Interviewer: What is the target?

Designer: A peptidase C39 domain-containing protein from an unclassified Mesorhizobium, possibly just one domain of it. The binder is a 75-residue minibinder.

Interviewer: The target sequence is: MRFVKQLFRHDPANGVYGDCYRTVVACLLDLDHDQVPHRHEVLSSEEQCGAMDAFLRDRGVQTIRIALNGGDVDGALAVAATLSDGLPYLFSGQSRNGTNHVVIARDDRIIHDPSLDDSGIVGPTDVGQFWVEWLVLPLKGYPA

The starting binder is: MSKRIPFNPDVETSEIVKEVQDVNEIEIEGKAEEINVDYIEKIINLAFEEDLSLLFSLDKKEDGTYLLRIRRIKR

Structure prediction before any mutation:
């Protein structure tokens, strides 16, 4: 796992979509930024997640995503730690800059923030949720 | 229609997937050590084989137990 910063600050007014998500994926997989897909013209979170899922599946990696309802950052990290059972995970919420943001966490701690100004996660998204995402190798792809 | 069931280690995850197909939403109530990424992964893998899209969310109840909500969604 290699910790790098995102290349693009989120600036939709100028047509630039922040690349924190592809950056944390690159960190977890020890890839360079340009090896992980990122588009500035993404119409929905479903479309963005779908493109990432396809990329990861081609590399033999599965994504698992779950929403955590309510709470504060410390409570969400505690629950995420319990769910993760020692795995590092992607942790999403609202940043200090007021934007949706993703960081890498493990146990009950943020271990890498790809943001250029270390914006962190300070609360849930506008809909009151945090997101936890794991990148796992599928165990089911081989006969037992 | 939502259906709430307690976690039961004797119930196969395939039965959970079939139940979600029937009622579109279930809630599994269990301890933190019972509901984890490995359990969720098994459900997702079986759902994928059945061409089902599932949405997962979790609430922590005041008594410390988890309520895992699994909802069938359209793609």
């Amino acid at each position: 796992m290699r910790f790098v910063k995102q290349l693009f600050r989120h600036d939709p007014a100028n047509g630039v979509y922040g690349d924190c998500y592809r950056t944390v994926v690159a960190c977890l997989l020890d890839l360079d930024h340009d090896q992980v897909p990122h588009r500035h013209e993404v119409l929905s979170s479903e479309e963005q997640c779908g493109a990432m899922d396809a990329f990861l599946r081609d590399r033999g990696v599965q994504t698992i995503r779950i929403a955590l309802n309510g709470g504060d950052v410390d409570g969400a990290l505690a629950v995420a730690a319990t769910l993760s059972d020692g795995l590092p995970y992607l942790f999403s919420g609202q940043s200090r800059n007021g934007t949706n943001h993703v960081v890498i966490a493990r146990d009950d701690r943020i271990i890498h923030d790809p943001s250029l100004d270390d914006s962190g996660i300070v609360g849930p998204t506008d809909v009151g949720q945090f997101w936890v995402e794991w990148l796992v190798l599928p165990l089911k792809g081989y006969p037992a | 229609m939502s259906k709430r069931i307690p976690f039961n280690p004797d119930v196969e995850t395939s039965e959970i997937v079939k139940e979600v197909q029937d009622v579109n939403e279930i809630e599994i109530e269990g301890k933190a050590e019972e509901i984890n990424v490995d359990y969720i992964e098994k459900i997702i893998n079986l759902a994928f084989e059945e061409d089902l899209s599932l949405l997962f969310s979790l609430d922590k109840k005041e008594d410390g137990t988890y309520l895992l909500r699994i909802r069938r969604i359209k793609r």

What is the site like?

Designer: It centres on a hydrophobic patch that includes the target's Ile64, Ile66, Leu83 and Trp134. The binder's second helix lies against it, while its third strand pairs with the target's backbone at Ala67 and Asn69. Every structure and binding outcome here is predicted from a modelled interface, not measured.

Interviewer: Each replacement is in the binder, and each variant is compared with the incumbent, the best design so far. How is binding affected by Val37→Ile + Glu49→Gln + Leu58→Gln?

Designer: Very negatively, by prediction, with no reliable pose. Val37 originally sits against the target's Ser84 and Trp134, Leu58 rests on Ile66, Leu68 and Leu83, and Glu49 has no steady partner. Polar glutamine may suit that greasy patch poorly, but no single replacement can be blamed.

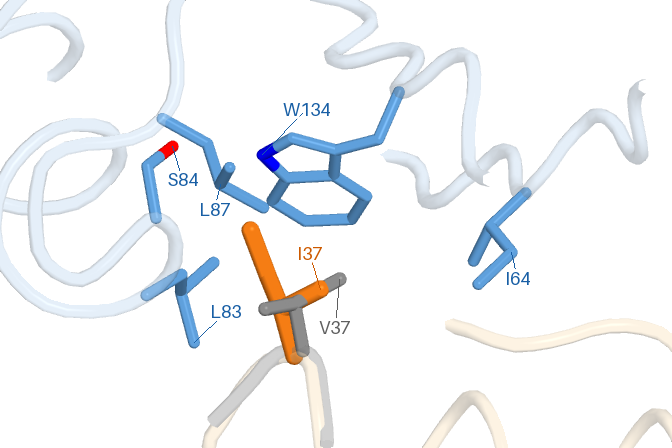
Val37→Ile, overlaid on the earlier pose near the target's Leu83 and Trp134, with the old side chain gray, the new orange and target residues blue. Each close-up shows one of several predicted models, with close polar atoms joined by dashes; a bond that most other predictions lack is treated as absent in the text.

Interviewer: Is Phe48→Tyr an upgrade or a downgrade?

Designer: Neither; a predicted sideways move. At the second helix's far end, phenylalanine leans on the target's Arg57, whereas tyrosine only grazes Gln62. The hydroxyl seems to add nothing useful.

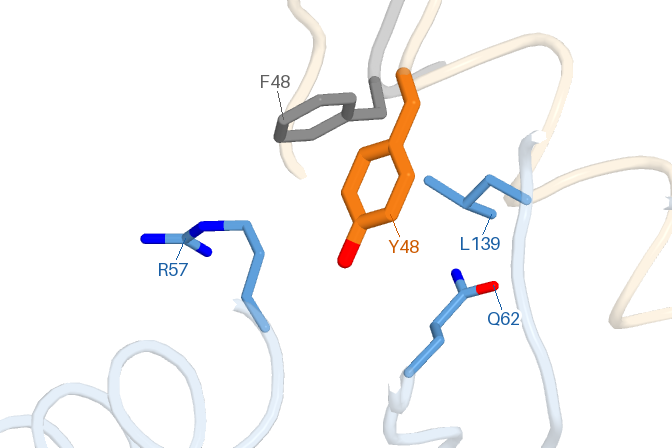
Phe48→Tyr with the target's Arg57, Gln62 and Leu139.

Interviewer: True or false: Glu41→Gln + Phe56→Pro + Leu58→His would outperform the incumbent.

Designer: False, they are expected to roughly tie. Gln41 gains hydrogen bonds to the target's Gln62 and Leu137 backbone. Pro56 still touches Ile66 but, lacking an amide hydrogen, loses the backbone bond to Ala67. His58 preserves leucine's contacts and adds Val79. Gains and losses may cancel.

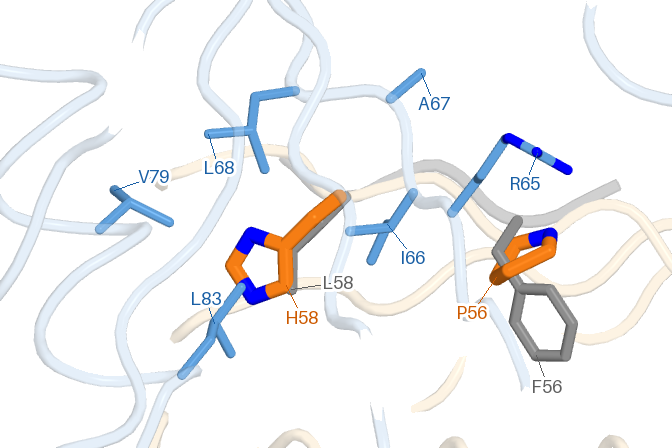
Leu58→His and Phe56→Pro with the target's Ile66, Ala67, Leu68 and Leu83.

Interviewer: Identify the impact of Asn45→Phe + Glu49→Arg + Phe56→Glu.

Designer: Predicted binding strength drops sharply, and no pose is trustworthy. Asn45's side-chain hydrogen bond to the target's Gln62 is no longer possible, and a charge replaces the ring lying on Ile66. Either could hurt, and Arg49 cannot be cleared.

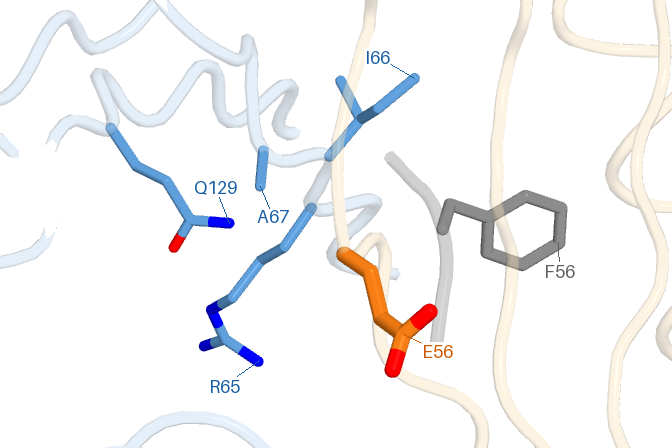
Phe56→Glu, overlaid on the earlier pose near the target's Arg65, Ile66 and Ala67.

Interviewer: Does Val37→Thr reduce affinity?

Designer: Yes, predicted affinity falls steeply, with no dependable pose. Valine, at the start of the second helix, bonds to the target's Leu83 backbone and nestles against Trp134. Threonine has nearly the same shape but swaps a methyl for a hydroxyl, suggesting this spot needs a nonpolar occupant.

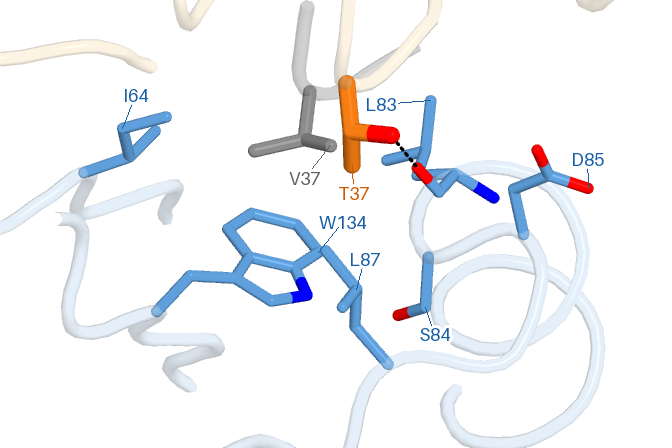
Val37→Thr with the target's Leu83, Ser84, Leu87 and Trp134.

Interviewer: How is binding affected by Glu41→Ile?

Designer: Negatively in the model, and the pose becomes uncertain. Glutamate lies along the target's Ile64 and Val136. Although those neighbours are hydrophobic, a shorter, branched side chain may fit less well than a long, flexible one.

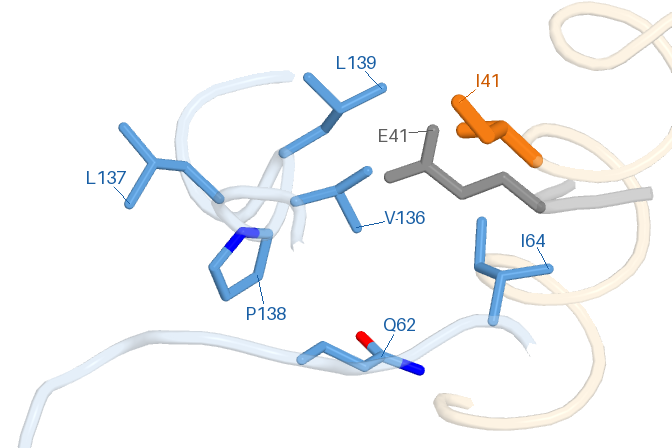
Glu41→Ile with the target's Gln62, Ile64 and Val136.

Interviewer: Is Ala32→Leu an upgrade or a downgrade?

Designer: A large predicted upgrade, and it becomes the incumbent. From its loop, alanine hardly reaches the target's Thr82. Leucine spreads across Val79, Thr82 and Leu83, probably burying more of that helix's nonpolar face. The binder's Glu33 also meets Thr82, while its Tyr66 leaves Leu83.

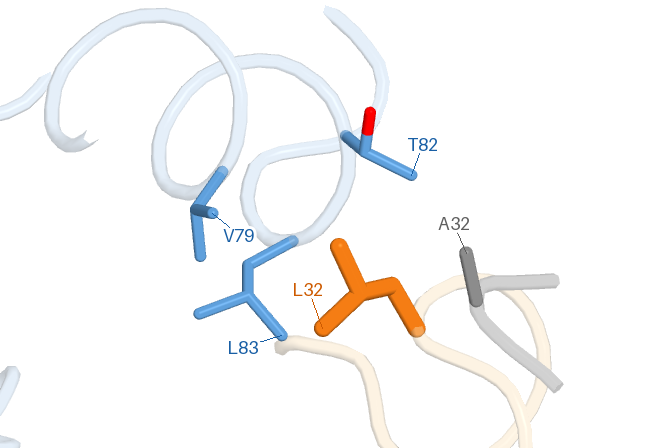
Ala32→Leu with the target's Val79, Thr82 and Leu83.

Interviewer: True or false: Arg75→Met would outperform the incumbent.

Designer: False, the prediction is about even. Neither side chain makes lasting target contact from the binder's last position, so arginine stays.

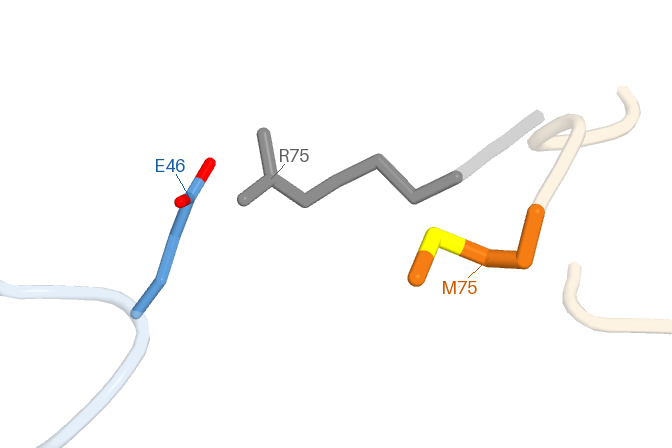
Arg75→Met with the target's Glu46.

Interviewer: Identify the impact of Val37→Glu + Glu41→Gln + Leu58→Ile.

Designer: Computed binding strength decreases greatly. Glu37 gives up packing with the target's Leu83 and Ser84 and brings a charge beside Leu87 and Trp134. Ile58 keeps the strand pairing but loses Ile66. Gln41 again bonds to Gln62 and Leu137. I suspect the disrupted hydrophobic packing, though nothing is isolated.

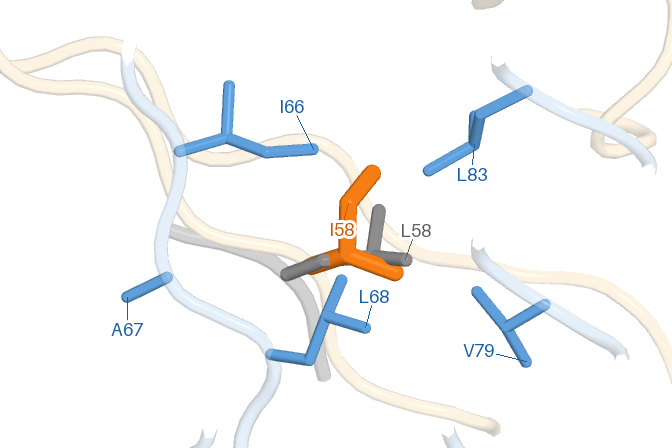
Leu58→Ile with the target's Ile66, Ala67 and Leu68.

Interviewer: Does Asn36→Arg reduce affinity?

Designer: Yes, heavily, according to the prediction. Asparagine, just before the second helix, rests on the target's Leu83. Arginine instead forms a salt bridge with Asp85 and a hydrogen bond to the Thr82 backbone, while the binder's Val37 loses Leu87. Those polar gains apparently cannot repay the lost packing.

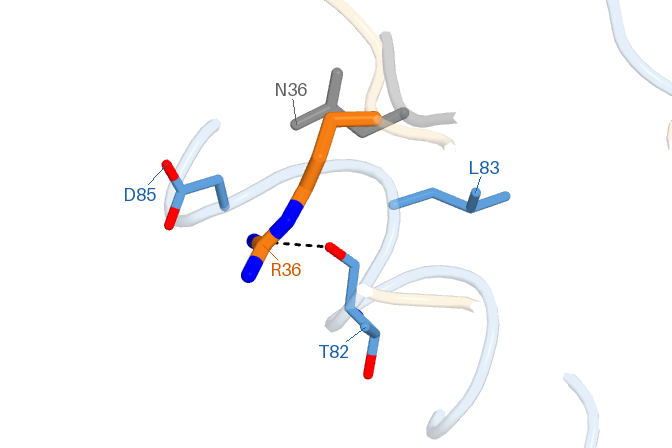
Asn36→Arg with the target's Thr82, Leu83 and Asp85.

Interviewer: How is binding affected by Phe48→Trp?

Designer: Very negatively, in the model. Phenylalanine only brushes the target's Arg57 in the incumbent, while tryptophan lies against Arg57 and Tyr142. However, the binder's Glu33, Asn36 and Val37 all lose contacts. The bigger ring may lever the helix's other end out of position.

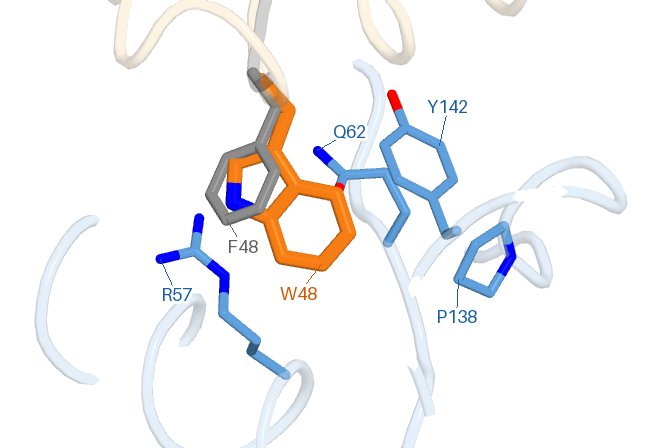
Phe48→Trp with the target's Arg57 and Tyr142.

Interviewer: Is Val37→Ile alone an upgrade or a downgrade?

Designer: A large predicted downgrade. Isoleucine keeps the backbone bond and reaches the target's Ile64, but stops packing against Leu83 and Ser84, and the binder's Glu33 and Asn36 lose their contacts. Taken with threonine, this suggests a pocket selective for both size and polarity.

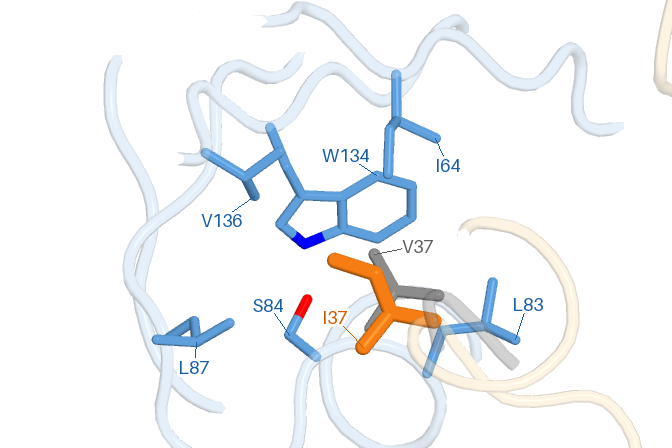
Val37→Ile with the target's Ile64, Leu83, Ser84 and Trp134.

Interviewer: True or false: Ile44→Lys would outperform the incumbent.

Designer: True, it is predicted to, and it takes over. Isoleucine, midway along the second helix, touches the target's Gln62 and Ile64. Lysine instead hydrogen-bonds to the Thr63 backbone, and its reach to that strand plausibly explains the gain. The binder's Ile40 also meets Trp134, and Asn45 regains Gln62.

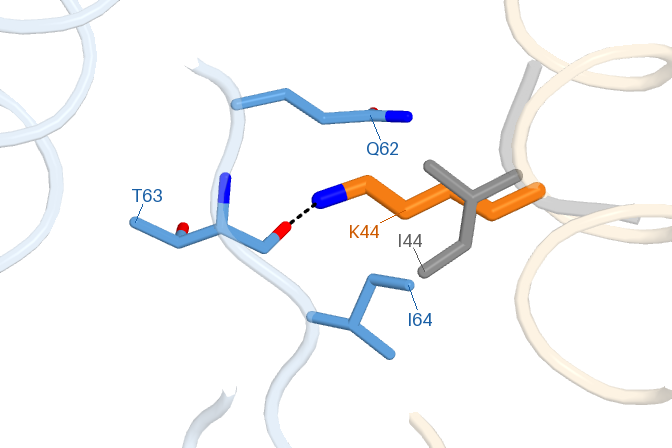
Ile44→Lys with the target's Gln62, Thr63 and Ile64.

Interviewer: Identify the impact of Glu41→Arg + Asn45→Ala + Lys61→Leu.

Designer: Predicted binding strength increases, and all three are carried forward. Glu41 touches only the target's Ile64; arginine adds Val136, Leu139 and a hydrogen bond to the Leu137 backbone. Ala45 trades the Gln62 bond for packing on Tyr142, which the binder's Leu46 now meets too. Position 61 stays out of contact. The helix seems to engage this target loop more fully, but the credit cannot be divided.

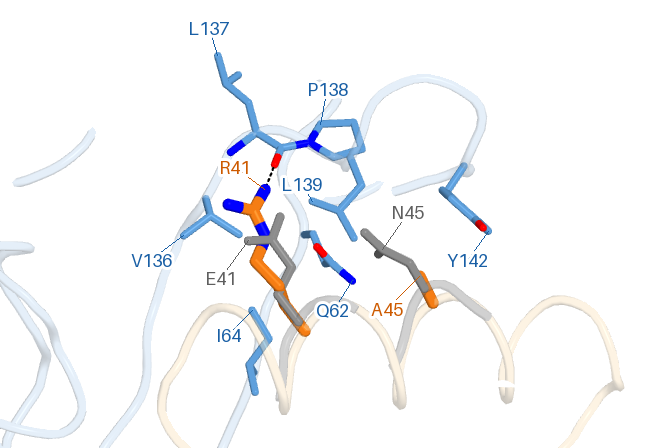
Glu41→Arg and Asn45→Ala with the target's Ile64, Leu137, Leu139 and Tyr142.

Interviewer: Does Asp59→Thr reduce affinity?

Designer: Yes, expected affinity falls substantially. On the third strand, aspartate both hydrogen-bonds to and lies against the target's Asn69. Threonine keeps only the bond, and the binder's Ile40 loses Trp134. These modest changes don't fully explain so large a drop.

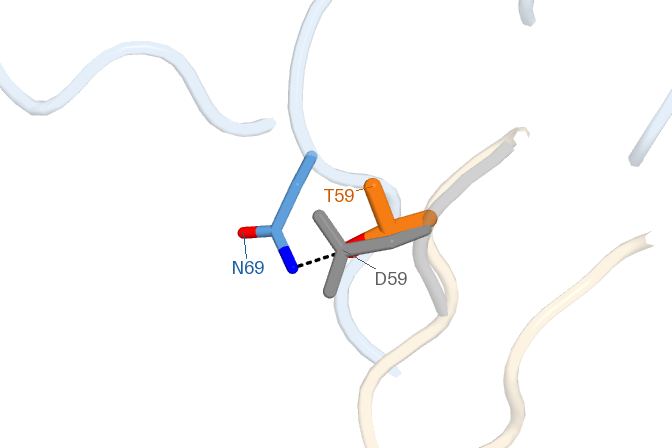
Asp59→Thr with the target's Asn69.

Interviewer: How is binding affected by Asn36→Asp?

Designer: Negatively, by prediction. Aspartate still rests on the target's Leu83 but places a negative charge near Asp85, already close to the binder's Asp38. Repulsion is a plausible cost, and again Ile40 parts from Trp134.

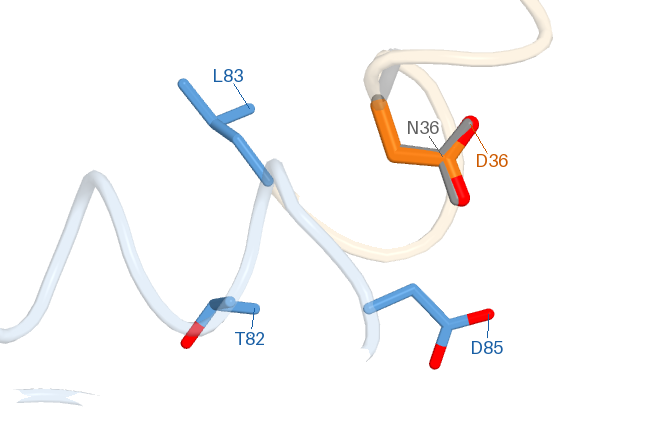
Asn36→Asp with the target's Thr82, Leu83 and Asp85.

Interviewer: Is Asn36→His an upgrade or a downgrade?

Designer: A predicted downgrade. Histidine retains the target's Leu83, but the binder's Val37 stops packing there and Glu33 loses Thr82. Together with arginine and aspartate, this suggests the position prefers something compact and neutral.

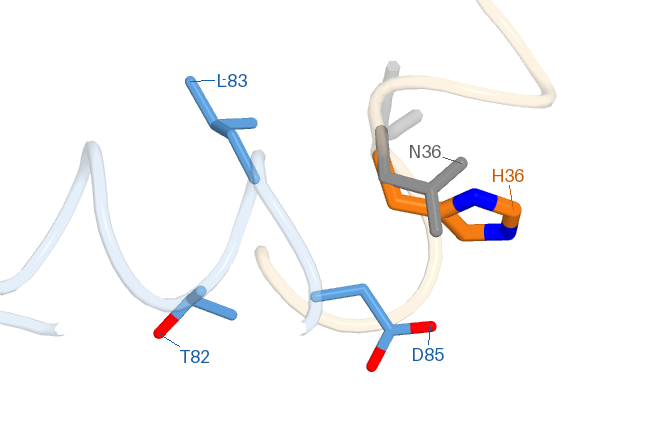
Asn36→His with the target's Thr82, Leu83 and Asp85.

Interviewer: True or false: Ile40→Trp + Leu55→Glu + Phe56→Trp would outperform the incumbent.

Designer: False, it is expected to fall far behind. Trp40 adds the target's Ile66 and Leu83 to isoleucine's Ile64 and Trp134, but the binder's Val37 loses Leu87. Glu55 abandons leucine's contact with Trp131, while Trp56 matches phenylalanine's contacts. Crowding or the lost hydrophobic contact could be responsible.

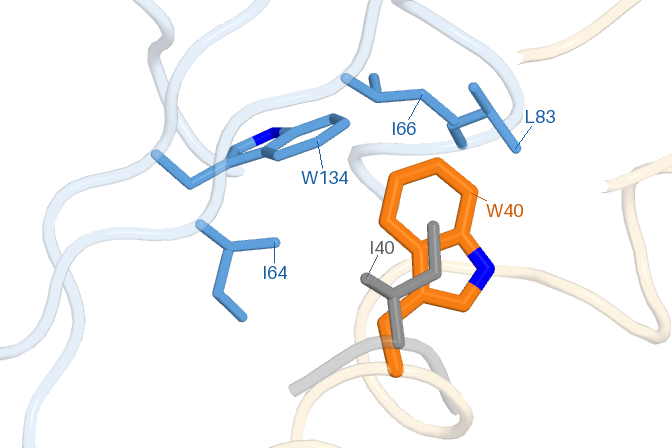
Ile40→Trp with the target's Ile64, Ile66, Leu83 and Trp134.

Interviewer: Identify the impact of Leu32→Trp + Ile40→Val + Leu58→Gln.

Designer: Modelled binding strength falls sharply, leaving no credible pose. The replacements enlarge the residue on the target's Val79 and Leu83, shorten the one on Ile64 and Trp134, and make the one on Leu68 polar. Both variants carrying Gln58 fare badly, but neither isolates it.

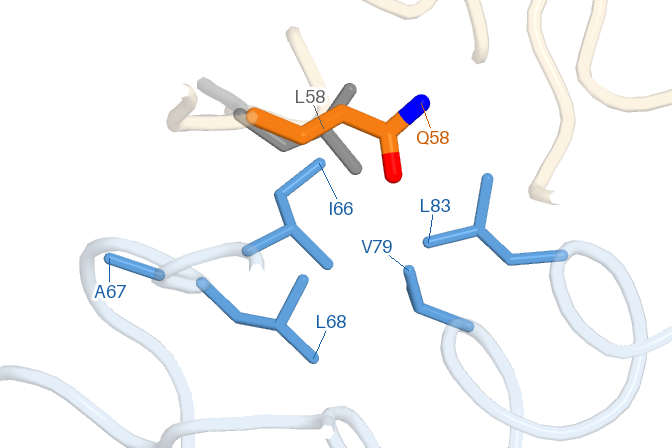
Leu58→Gln, overlaid on the earlier pose near the target's Ile66, Leu68 and Leu83.

Interviewer: Which design is best overall?

Designer: The one with Ala32→Leu + Glu41→Arg + Ile44→Lys + Asn45→Ala + Lys61→Leu. It is predicted to bind far better than the start, with a confidently modelled interface.

Its sequence is: MSKRIPFNPDVETSEIVKEVQDVNEIEIEGKLEEINVDYIRKIKALAFEEDLSLLFSLDKLEDGTYLLRIRRIKR

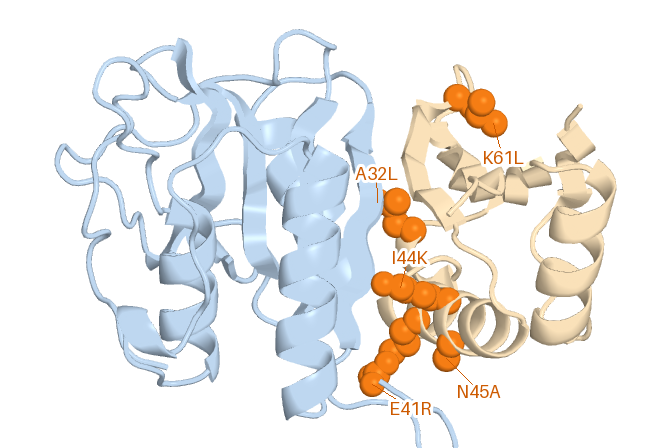
The final complex, with the target pale blue, the binder pale orange and side chains differing from the start as orange spheres.

Interviewer: What does this target want from a binder?

Designer: The predictions favor closely fitted hydrophobic packing around the target's Leu83 and Trp134: leucine at binder position 32 and valine at 37, with neutral asparagine beside them at 36. Along the helix, they favor lysine at 44, long enough to reach the target's backbone. Arginine at 41 and alanine at 45 fit the loop around Leu139 and Tyr142, although they are supported only as part of a combination.

The best design also keeps Ile40 against Trp134 and pairs its third strand with the target, with Phe56 on Ile66, Leu58 on Leu68 and Asp59 at Asn69.

The predictions argue against a polar or larger residue at 37, charge or bulk at 36, isoleucine at 41, tryptophan at 48 and threonine at 59. A new salt bridge or a bigger ring seems a poor trade when it unsettles the packing around Leu83.